Student: The target is a phage gp6-like head-tail connector protein from Bacillota, and the binder is a 92-residue minibinder.

Target: MNNEEKKEKLKELVQNNEEISIDKYYSTLEEIGDYESNYKDYMTTAPINVDIELSRLSNSDYELCTALLTMLLREDYFSNGSFEERYSNGQIMPVIERMIELLY

Starting design: MKSFKEKFFEAAERVMEAASGATLNQRSQVEWGLVDVAEAGGIDPYEDSESEDPDIANAAAAYQKLIDWLEENGFVEEVIEAVEEAKEEVEQ

In silico complex, binder last:
């Protein structure tokens, strides 16, 4: 999938503002081929400290963003409800917006 | 095989419920640590503590310490430190 097609898919996530769906994020990442199964290799904390890892976003490249988003998805598997809570805290959308920015 | 992993998560829930004021991030970090230890080990802390292999027995003892710390601690930061110590003792 080329960068323009990836941007279109990511923008659909930003435009959906009625109800957060973690399944939509999973399916979007898999569809564009950016689900990073090796996300732990990108992390600088162990055990993972999500707030510290997300602080790296402003200086990130695209690949780190895919790892950060995958980390956020995996967190919800272990800490049920965390993805929705982080969305409400404003921690999800900046990652998506950074990814779109980097695909220009 | 039930349930060392399940016992860890049950203990973690009890600690986090008792640790009023723990943030989402603090609770998440504890759960990441528990997953890391469980994935590294595949170890039963009670059966494997009797193992003839000292590396396996030492890993089981580290898991027992982590369970004990989860049950005793009311503060998330102390639990995070305990998880980090248990990971060092388990080693992949």

How does the binder sit?

Tutor: Its second helix lies against the target. Binder Leu24, Asn25, Ser28 and Gln29 engage a patch including target Asn49, Glu75 and Arg86. Binder Trp32 nestles among target side chains including Tyr39, Ile48 and Phe78, while binder Asp36 and Glu39 form salt bridges with target Lys40. All structures and binding changes here are computed, with no measurement to confirm them. Each mutant is compared with the working design, the best binder so far.

Student: What comes of phenylalanine in place of Ser28 and threonine in place of Val83?

Tutor: They are predicted to destabilize the complex greatly, leaving no reliable pose. Ser28 hydrogen-bonds to target Glu75, which a bulky phenyl ring cannot do. Val83, in helix 4, has no steady target contact, but its edit could affect folding.

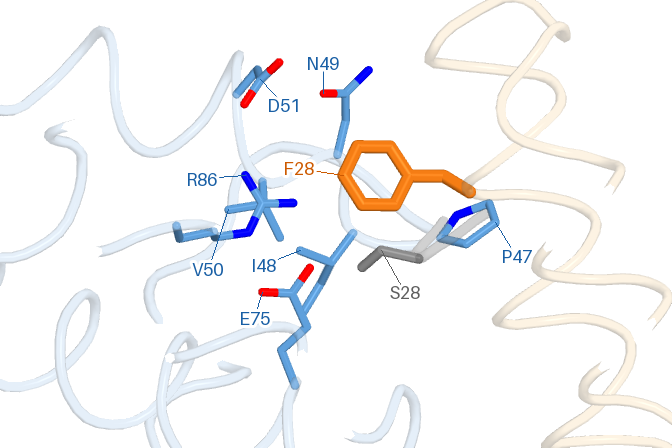
Phenylalanine (orange) in place of Ser28 (gray), overlaid on the earlier pose near target Glu75 and Arg86 (blue). The close-ups each come from a single predicted structure, whose polar contacts are dashed; only those that persist from model to model count as bonds in the text.

Student: And aspartate in place of Glu31, with valine in place of Glu39?

Tutor: Strong destabilization is predicted, with no dependable placement. Aspartate may be too short to keep the hydrogen bond to target Ser79, and valine cannot form the salt bridge to target Lys40.

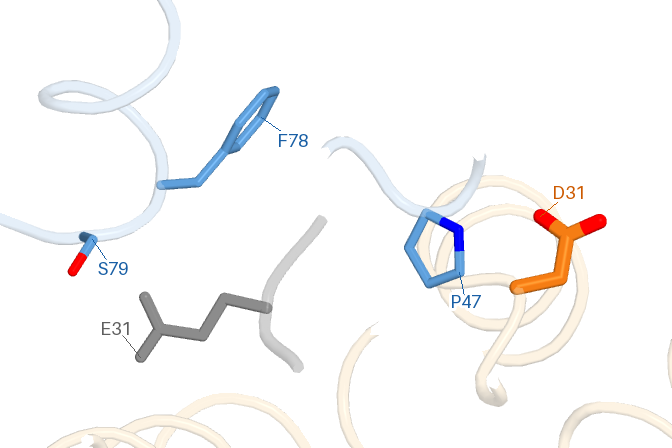
Aspartate in place of Glu31, overlaid on the earlier pose near target Ser79.

Student: Isoleucine in place of Leu24 and glutamine in place of Arg27?

Tutor: This mutant is predicted to destabilize the complex severely, and its pose is uncertain. Leu24 rests against target Ser82, Glu85 and Arg86, while Arg27 only grazes that glutamate. These contacts don't readily explain so large a loss.

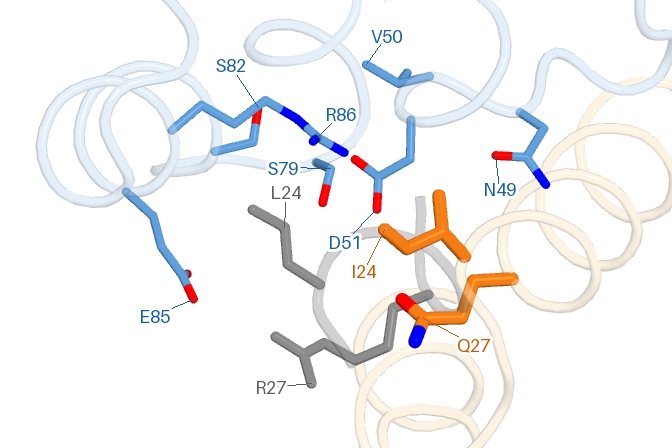
Isoleucine and glutamine in place of Leu24 and Arg27, overlaid on the earlier pose near target Glu85.

Student: How about histidine in place of Arg27 and tyrosine in place of Gln29?

Tutor: The prediction is a greatly destabilized complex without a credible pose. Gln29 hydrogen-bonds to the backbone of target Pro47 and fits against that loop, where tyrosine may be too large.

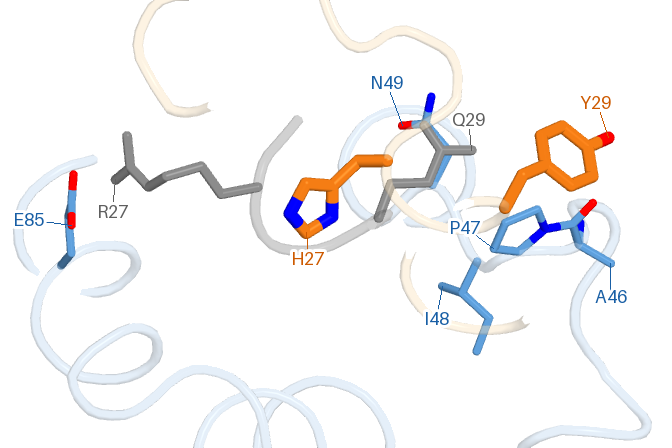
Histidine and tyrosine in place of Arg27 and Gln29, overlaid on the earlier pose near target Pro47 and Glu85.

Student: Valine in place of Leu24 and proline in place of Asp36?

Tutor: Predicted stability is about unchanged, so the working design stays. Valine keeps leucine's partners. Proline gives up a salt bridge to target Lys40, and binder Trp32 trades that lysine for target Met71. The bridge therefore seems dispensable here.

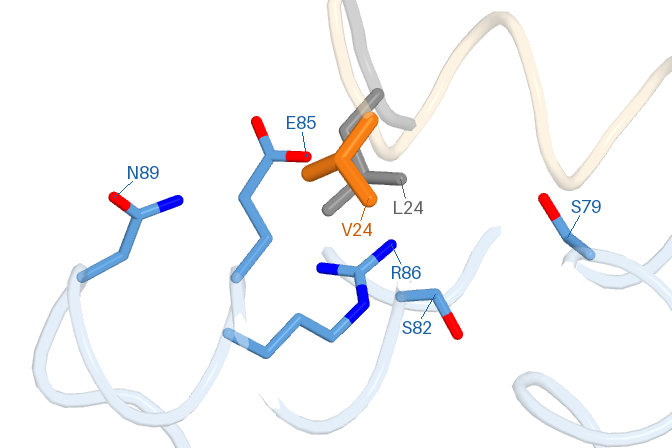
Valine in place of Leu24, near target Ser82, Glu85 and Arg86.

Student: What about leucine in place of Asn25 and tryptophan in place of Val35?

Tutor: Together they are expected to destabilize the complex sharply, and no clear pose emerges. Leucine cannot reproduce Asn25's hydrogen bonds to target Asn49, Arg86 and the backbone of Val50 and Asp51. Tryptophan may also crowd target Phe78, which Val35 touches.

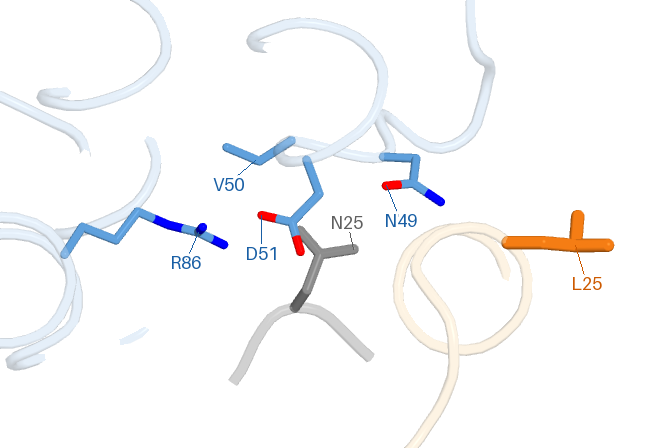
Leucine in place of Asn25, overlaid on the earlier pose near target Asn49 and Arg86.

Student: Arginine in place of both Gln29 and Lys87?

Tutor: That is predicted to destabilize the complex heavily, leaving the pose unresolved. Lys87, in helix 4, makes no lasting target contact, so the likelier cause is a long, charged arginine disrupting glutamine's fit against target Pro47, Ile48 and Asn49.

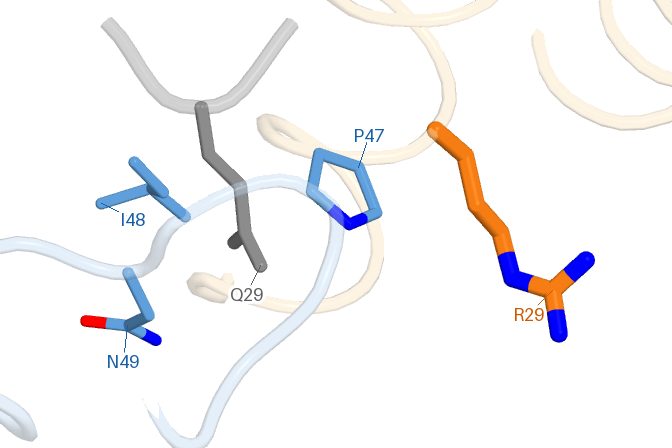
Arginine in place of Gln29, overlaid on the earlier pose near target Pro47, Ile48 and Asn49.

Student: Arginine in place of Asn25 and leucine in place of Trp32?

Tutor: A large destabilization is predicted, with no trustworthy pose. Arginine may not fit asparagine's hydrogen-bond network, and leucine probably covers less of the surface around target Tyr39 and Ile48 than tryptophan does.

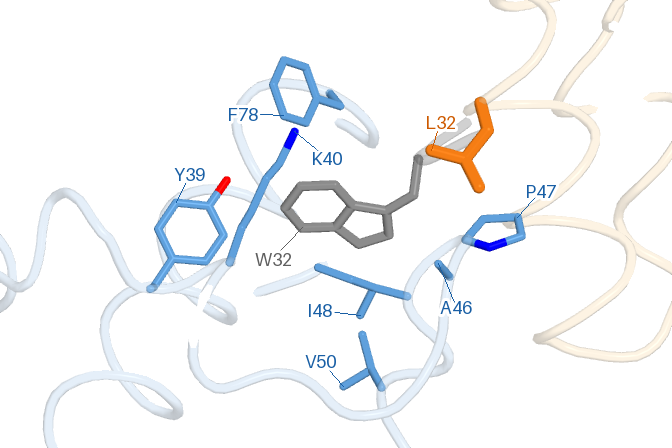
Leucine in place of Trp32, overlaid on the earlier pose near target Tyr39 and Ile48.

Student: And methionine in place of Ala12, with proline in place of Val76?

Tutor: This pair is predicted to stabilize the complex greatly, and the mutant becomes the working design. Methionine reaches from helix 1 to target Phe78, where alanine has no steady contact, and binder Phe9 joins it. Binder Arg27 gains a salt bridge to target Glu85, and binder Ser28 a hydrogen bond to target Arg86, though binder Leu24 and Asn25 lose some contacts. Covering the hydrophobic ring plausibly helps, but proline, in a loop off the interface, may contribute too.

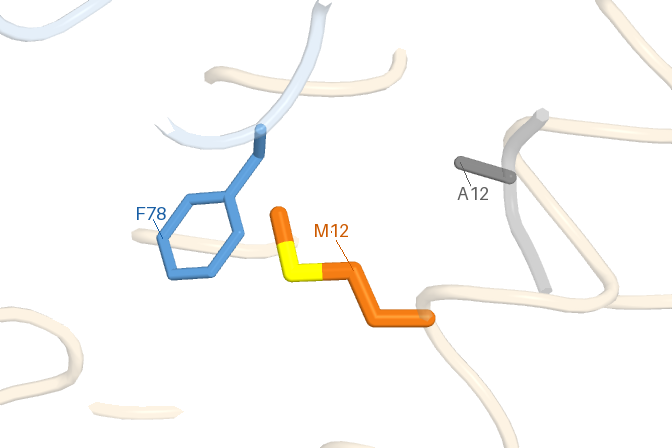
Methionine in place of Ala12 near target Phe78, with the old binder overlaid on the new pose.

Student: Methionine in place of Arg27 and leucine in place of Glu39?

Tutor: They are predicted to destabilize the complex greatly, and the binder cannot be placed reliably. Both edits remove charges, ruling out the salt bridges to target Glu85 and Lys40.

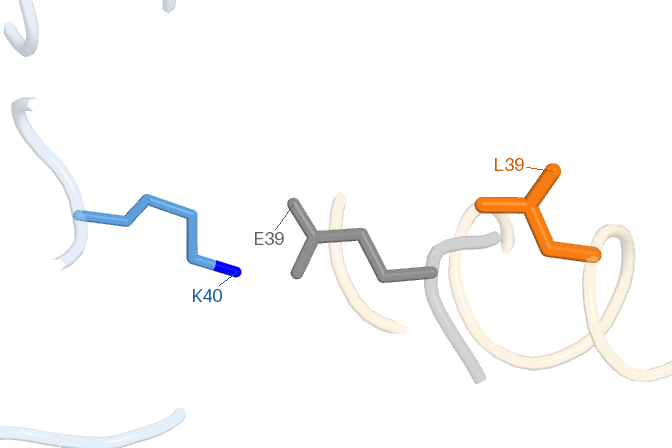
Leucine in place of Glu39, overlaid on the earlier pose near target Lys40.

Student: What follows from methionine in place of Phe9 and valine in place of Trp32?

Tutor: Severe predicted destabilization, with an uncertain pose. Phe9 touches target Phe78, while Trp32 spans target Tyr39, Pro47, Ile48, Met71 and Glu75. Valine is probably too small for that site, though either lost ring could matter.

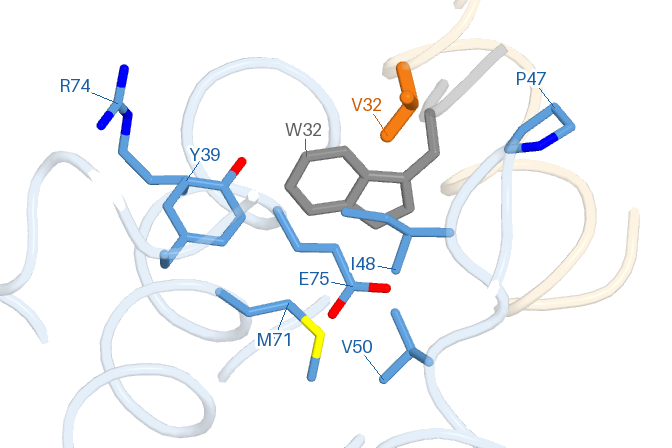
Valine in place of Trp32, near target Tyr39, Ile48 and Met71.

Student: Glutamine in place of Asp36 and tryptophan in place of Pro45?

Tutor: This mutant is predicted to destabilize the complex. Glutamine loses the bridge to target Lys40. Tryptophan, in a loop, adds target Tyr77 to proline's contact with target Phe78. Binder Val35 gains contact with Phe78, but binder Phe9 and Tyr46 lose it, suggesting that the bulk displaces useful neighbours.

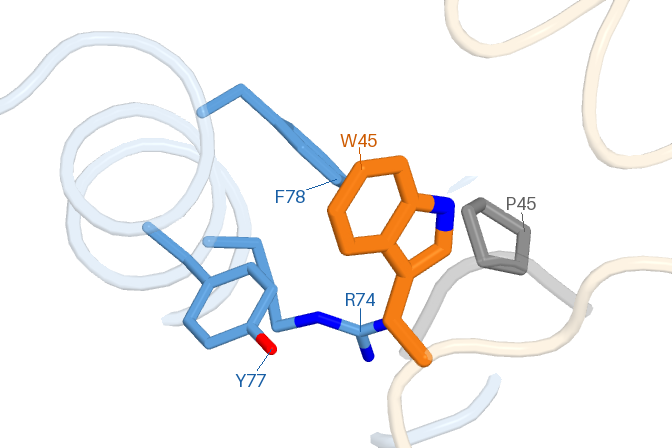
Tryptophan in place of Pro45, near target Tyr77 and Phe78.

Student: Arginine in place of Glu31 and glutamate in place of Asp36?

Tutor: Destabilization is predicted. Arginine keeps the packing against target Glu75 and Phe78 and adds hydrogen bonds to the target backbone. Glutamate retains the bridge to target Lys40 and reaches target Pro47. The contacts don't explain the loss.

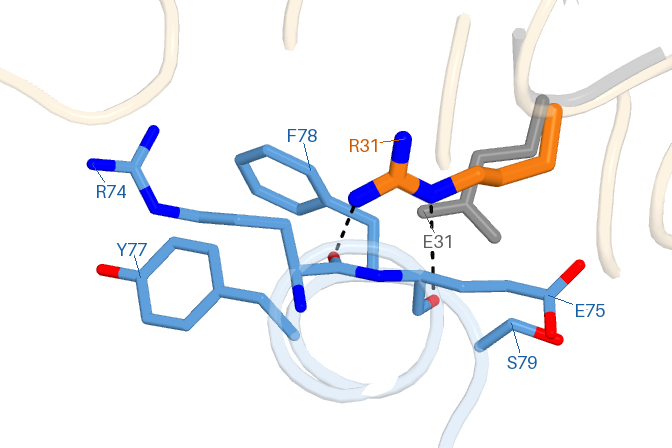
Arginine in place of Glu31, near target Arg74, Glu75 and Phe78.

Student: How about leucine in place of Met12 and phenylalanine in place of Trp32?

Tutor: These edits are predicted to stabilize the complex, and both enter the working design. Leucine still meets target Phe78. Phenylalanine lets go of target Pro47 but keeps Tyr39, Ile48, Met71 and Glu75. Binder Leu24 regains target Ser82 and binder Asn25 its bond to target Asn49, while binder Ser28 loses its bond to target Arg86. The smaller ring may let the helix settle, although neither edit is tested alone.

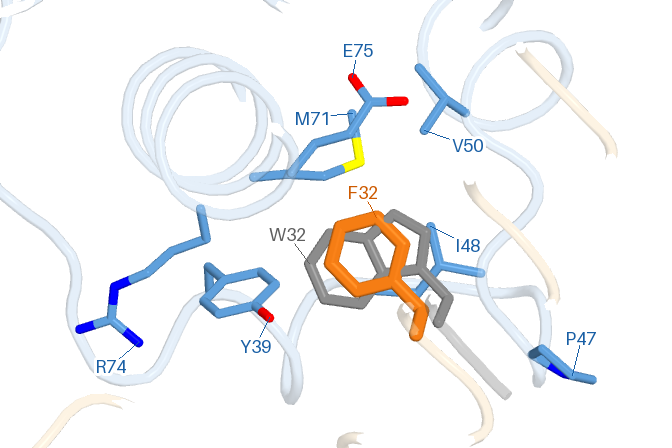
Phenylalanine in place of Trp32, near target Tyr39, Ile48 and Met71.

Student: Methionine in place of Glu31 and arginine in place of Phe32?

Tutor: The complex is predicted to be strongly destabilized. Methionine keeps glutamate's packing but loses its hydrogen bond to the backbone of target Phe78. Arginine hydrogen-bonds to target Tyr39 and the Met71 backbone, yet putting a charge in phenylalanine's largely hydrophobic site probably costs more than those bonds repay.

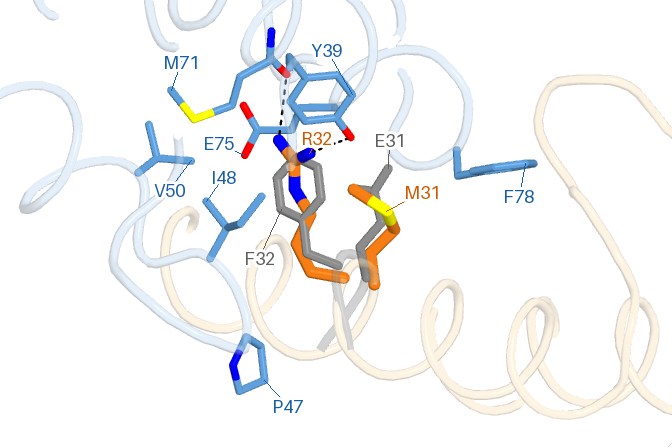
Methionine and arginine in place of Glu31 and Phe32, near target Tyr39, Met71 and Phe78.

Student: Asparagine in place of Arg27 and glutamate in place of Pro45?

Tutor: They are expected to destabilize the complex greatly. Asparagine loses the bridge to target Glu85. Glutamate adds hydrogen bonds with target Tyr39 and Arg74, but neighbouring binder Tyr46 loses its hold on target Tyr39, Tyr77 and Phe78. The losses apparently outweigh the gains.

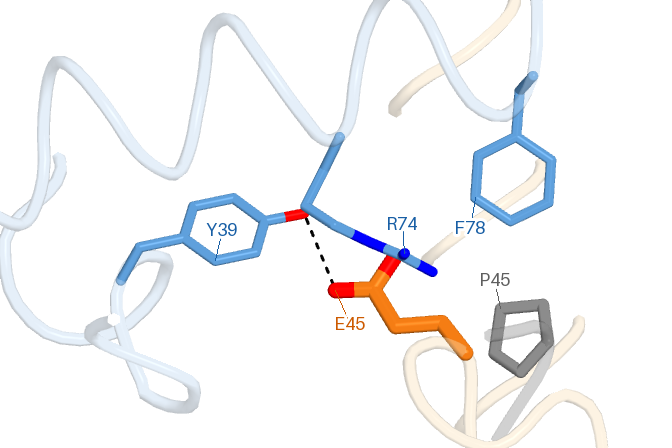
Glutamate in place of Pro45, near target Tyr39, Arg74 and Phe78.

Student: And tyrosine in place of Leu24, with glutamine in place of Glu39?

Tutor: This pair is predicted to destabilize the complex. Tyrosine keeps leucine's partners and bonds to the backbone of target Ser82. However, glutamine reduces the bridge with target Lys40 to a hydrogen bond, and binder Arg27 loses its bridge to target Glu85. Lost charge pairing may be responsible.

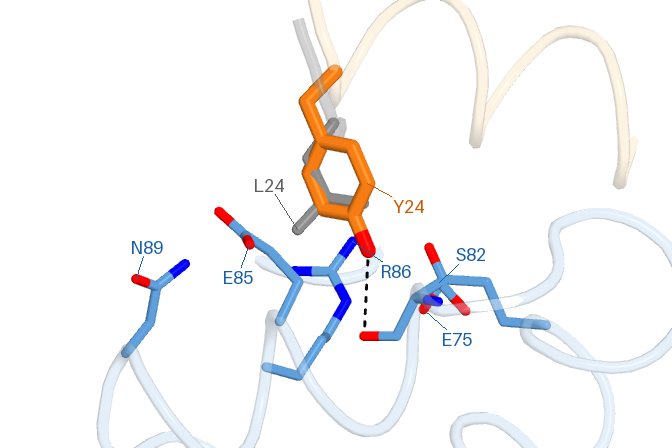
Tyrosine in place of Leu24, near target Ser82, Glu85 and Arg86.

Student: Lysine in place of Met16 and glutamine in place of Leu24?

Tutor: The predicted effect is destabilizing. In helix 1, lysine bonds to the backbone of target Phe78, a residue methionine only brushes, but binder Glu31 loses its own bond there and binder Phe9 its packing. Glutamine loses leucine's contact with target Ser82. The new bond seems a poor exchange.

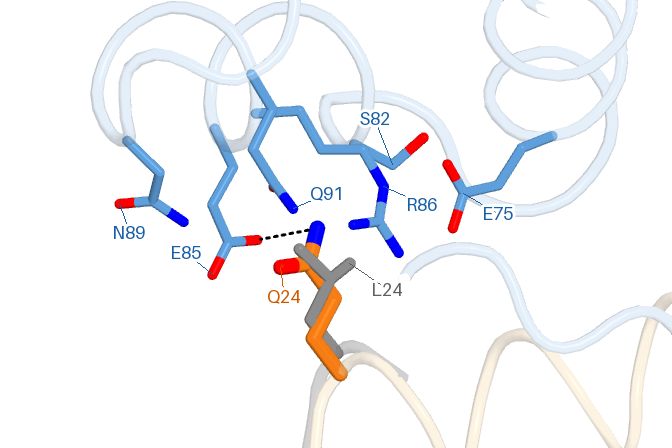
Glutamine in place of Leu24, near target Ser82, Glu85 and Arg86.

Student: Which design comes out best overall?

Tutor: The one with leucine in place of Ala12, phenylalanine in place of Trp32 and proline in place of Val76, together predicted to stabilize the complex greatly relative to the start.

Final design: MKSFKEKFFEALERVMEAASGATLNQRSQVEFGLVDVAEAGGIDPYEDSESEDPDIANAAAAYQKLIDWLEENGFPEEVIEAVEEAKEEVEQ

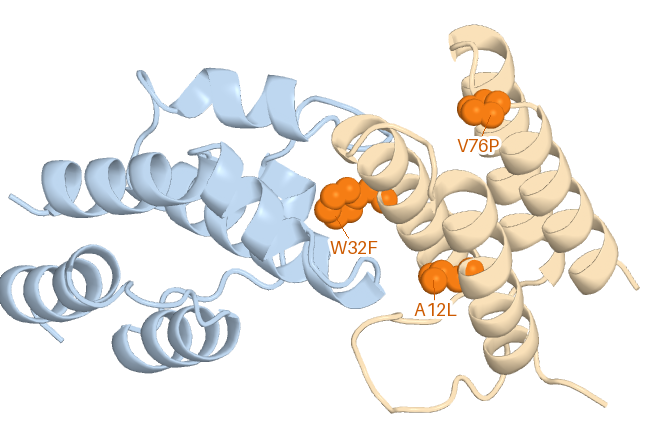
The final complex, with the target pale blue, the binder pale orange and side chains that differ from the start as orange spheres.

Student: So what does this target want from a binder?

Tutor: The predictions favor hydrophobic cover for target Phe78, supplied by binder Phe9, Leu12, Val35, Pro45 and Tyr46, and an aromatic ring at binder position 32 against target Tyr39, Ile48 and Met71. Around that core, they favor an aliphatic side chain at binder position 24, small polar ones at 25 and 28 for target Asn49 and Glu75, and retaining binder Gln29 and Glu31. Binder Arg27 and Glu39 supply opposite charges for target Glu85 and Lys40.

Because the edits come in pairs, these preferences are inferences. They argue against removing those charges, putting aliphatic or charged residues at position 32, or adding bulk at 28, 29 or 45. Extra hydrogen bonds are not expected to help when they cost existing packing or salt bridges.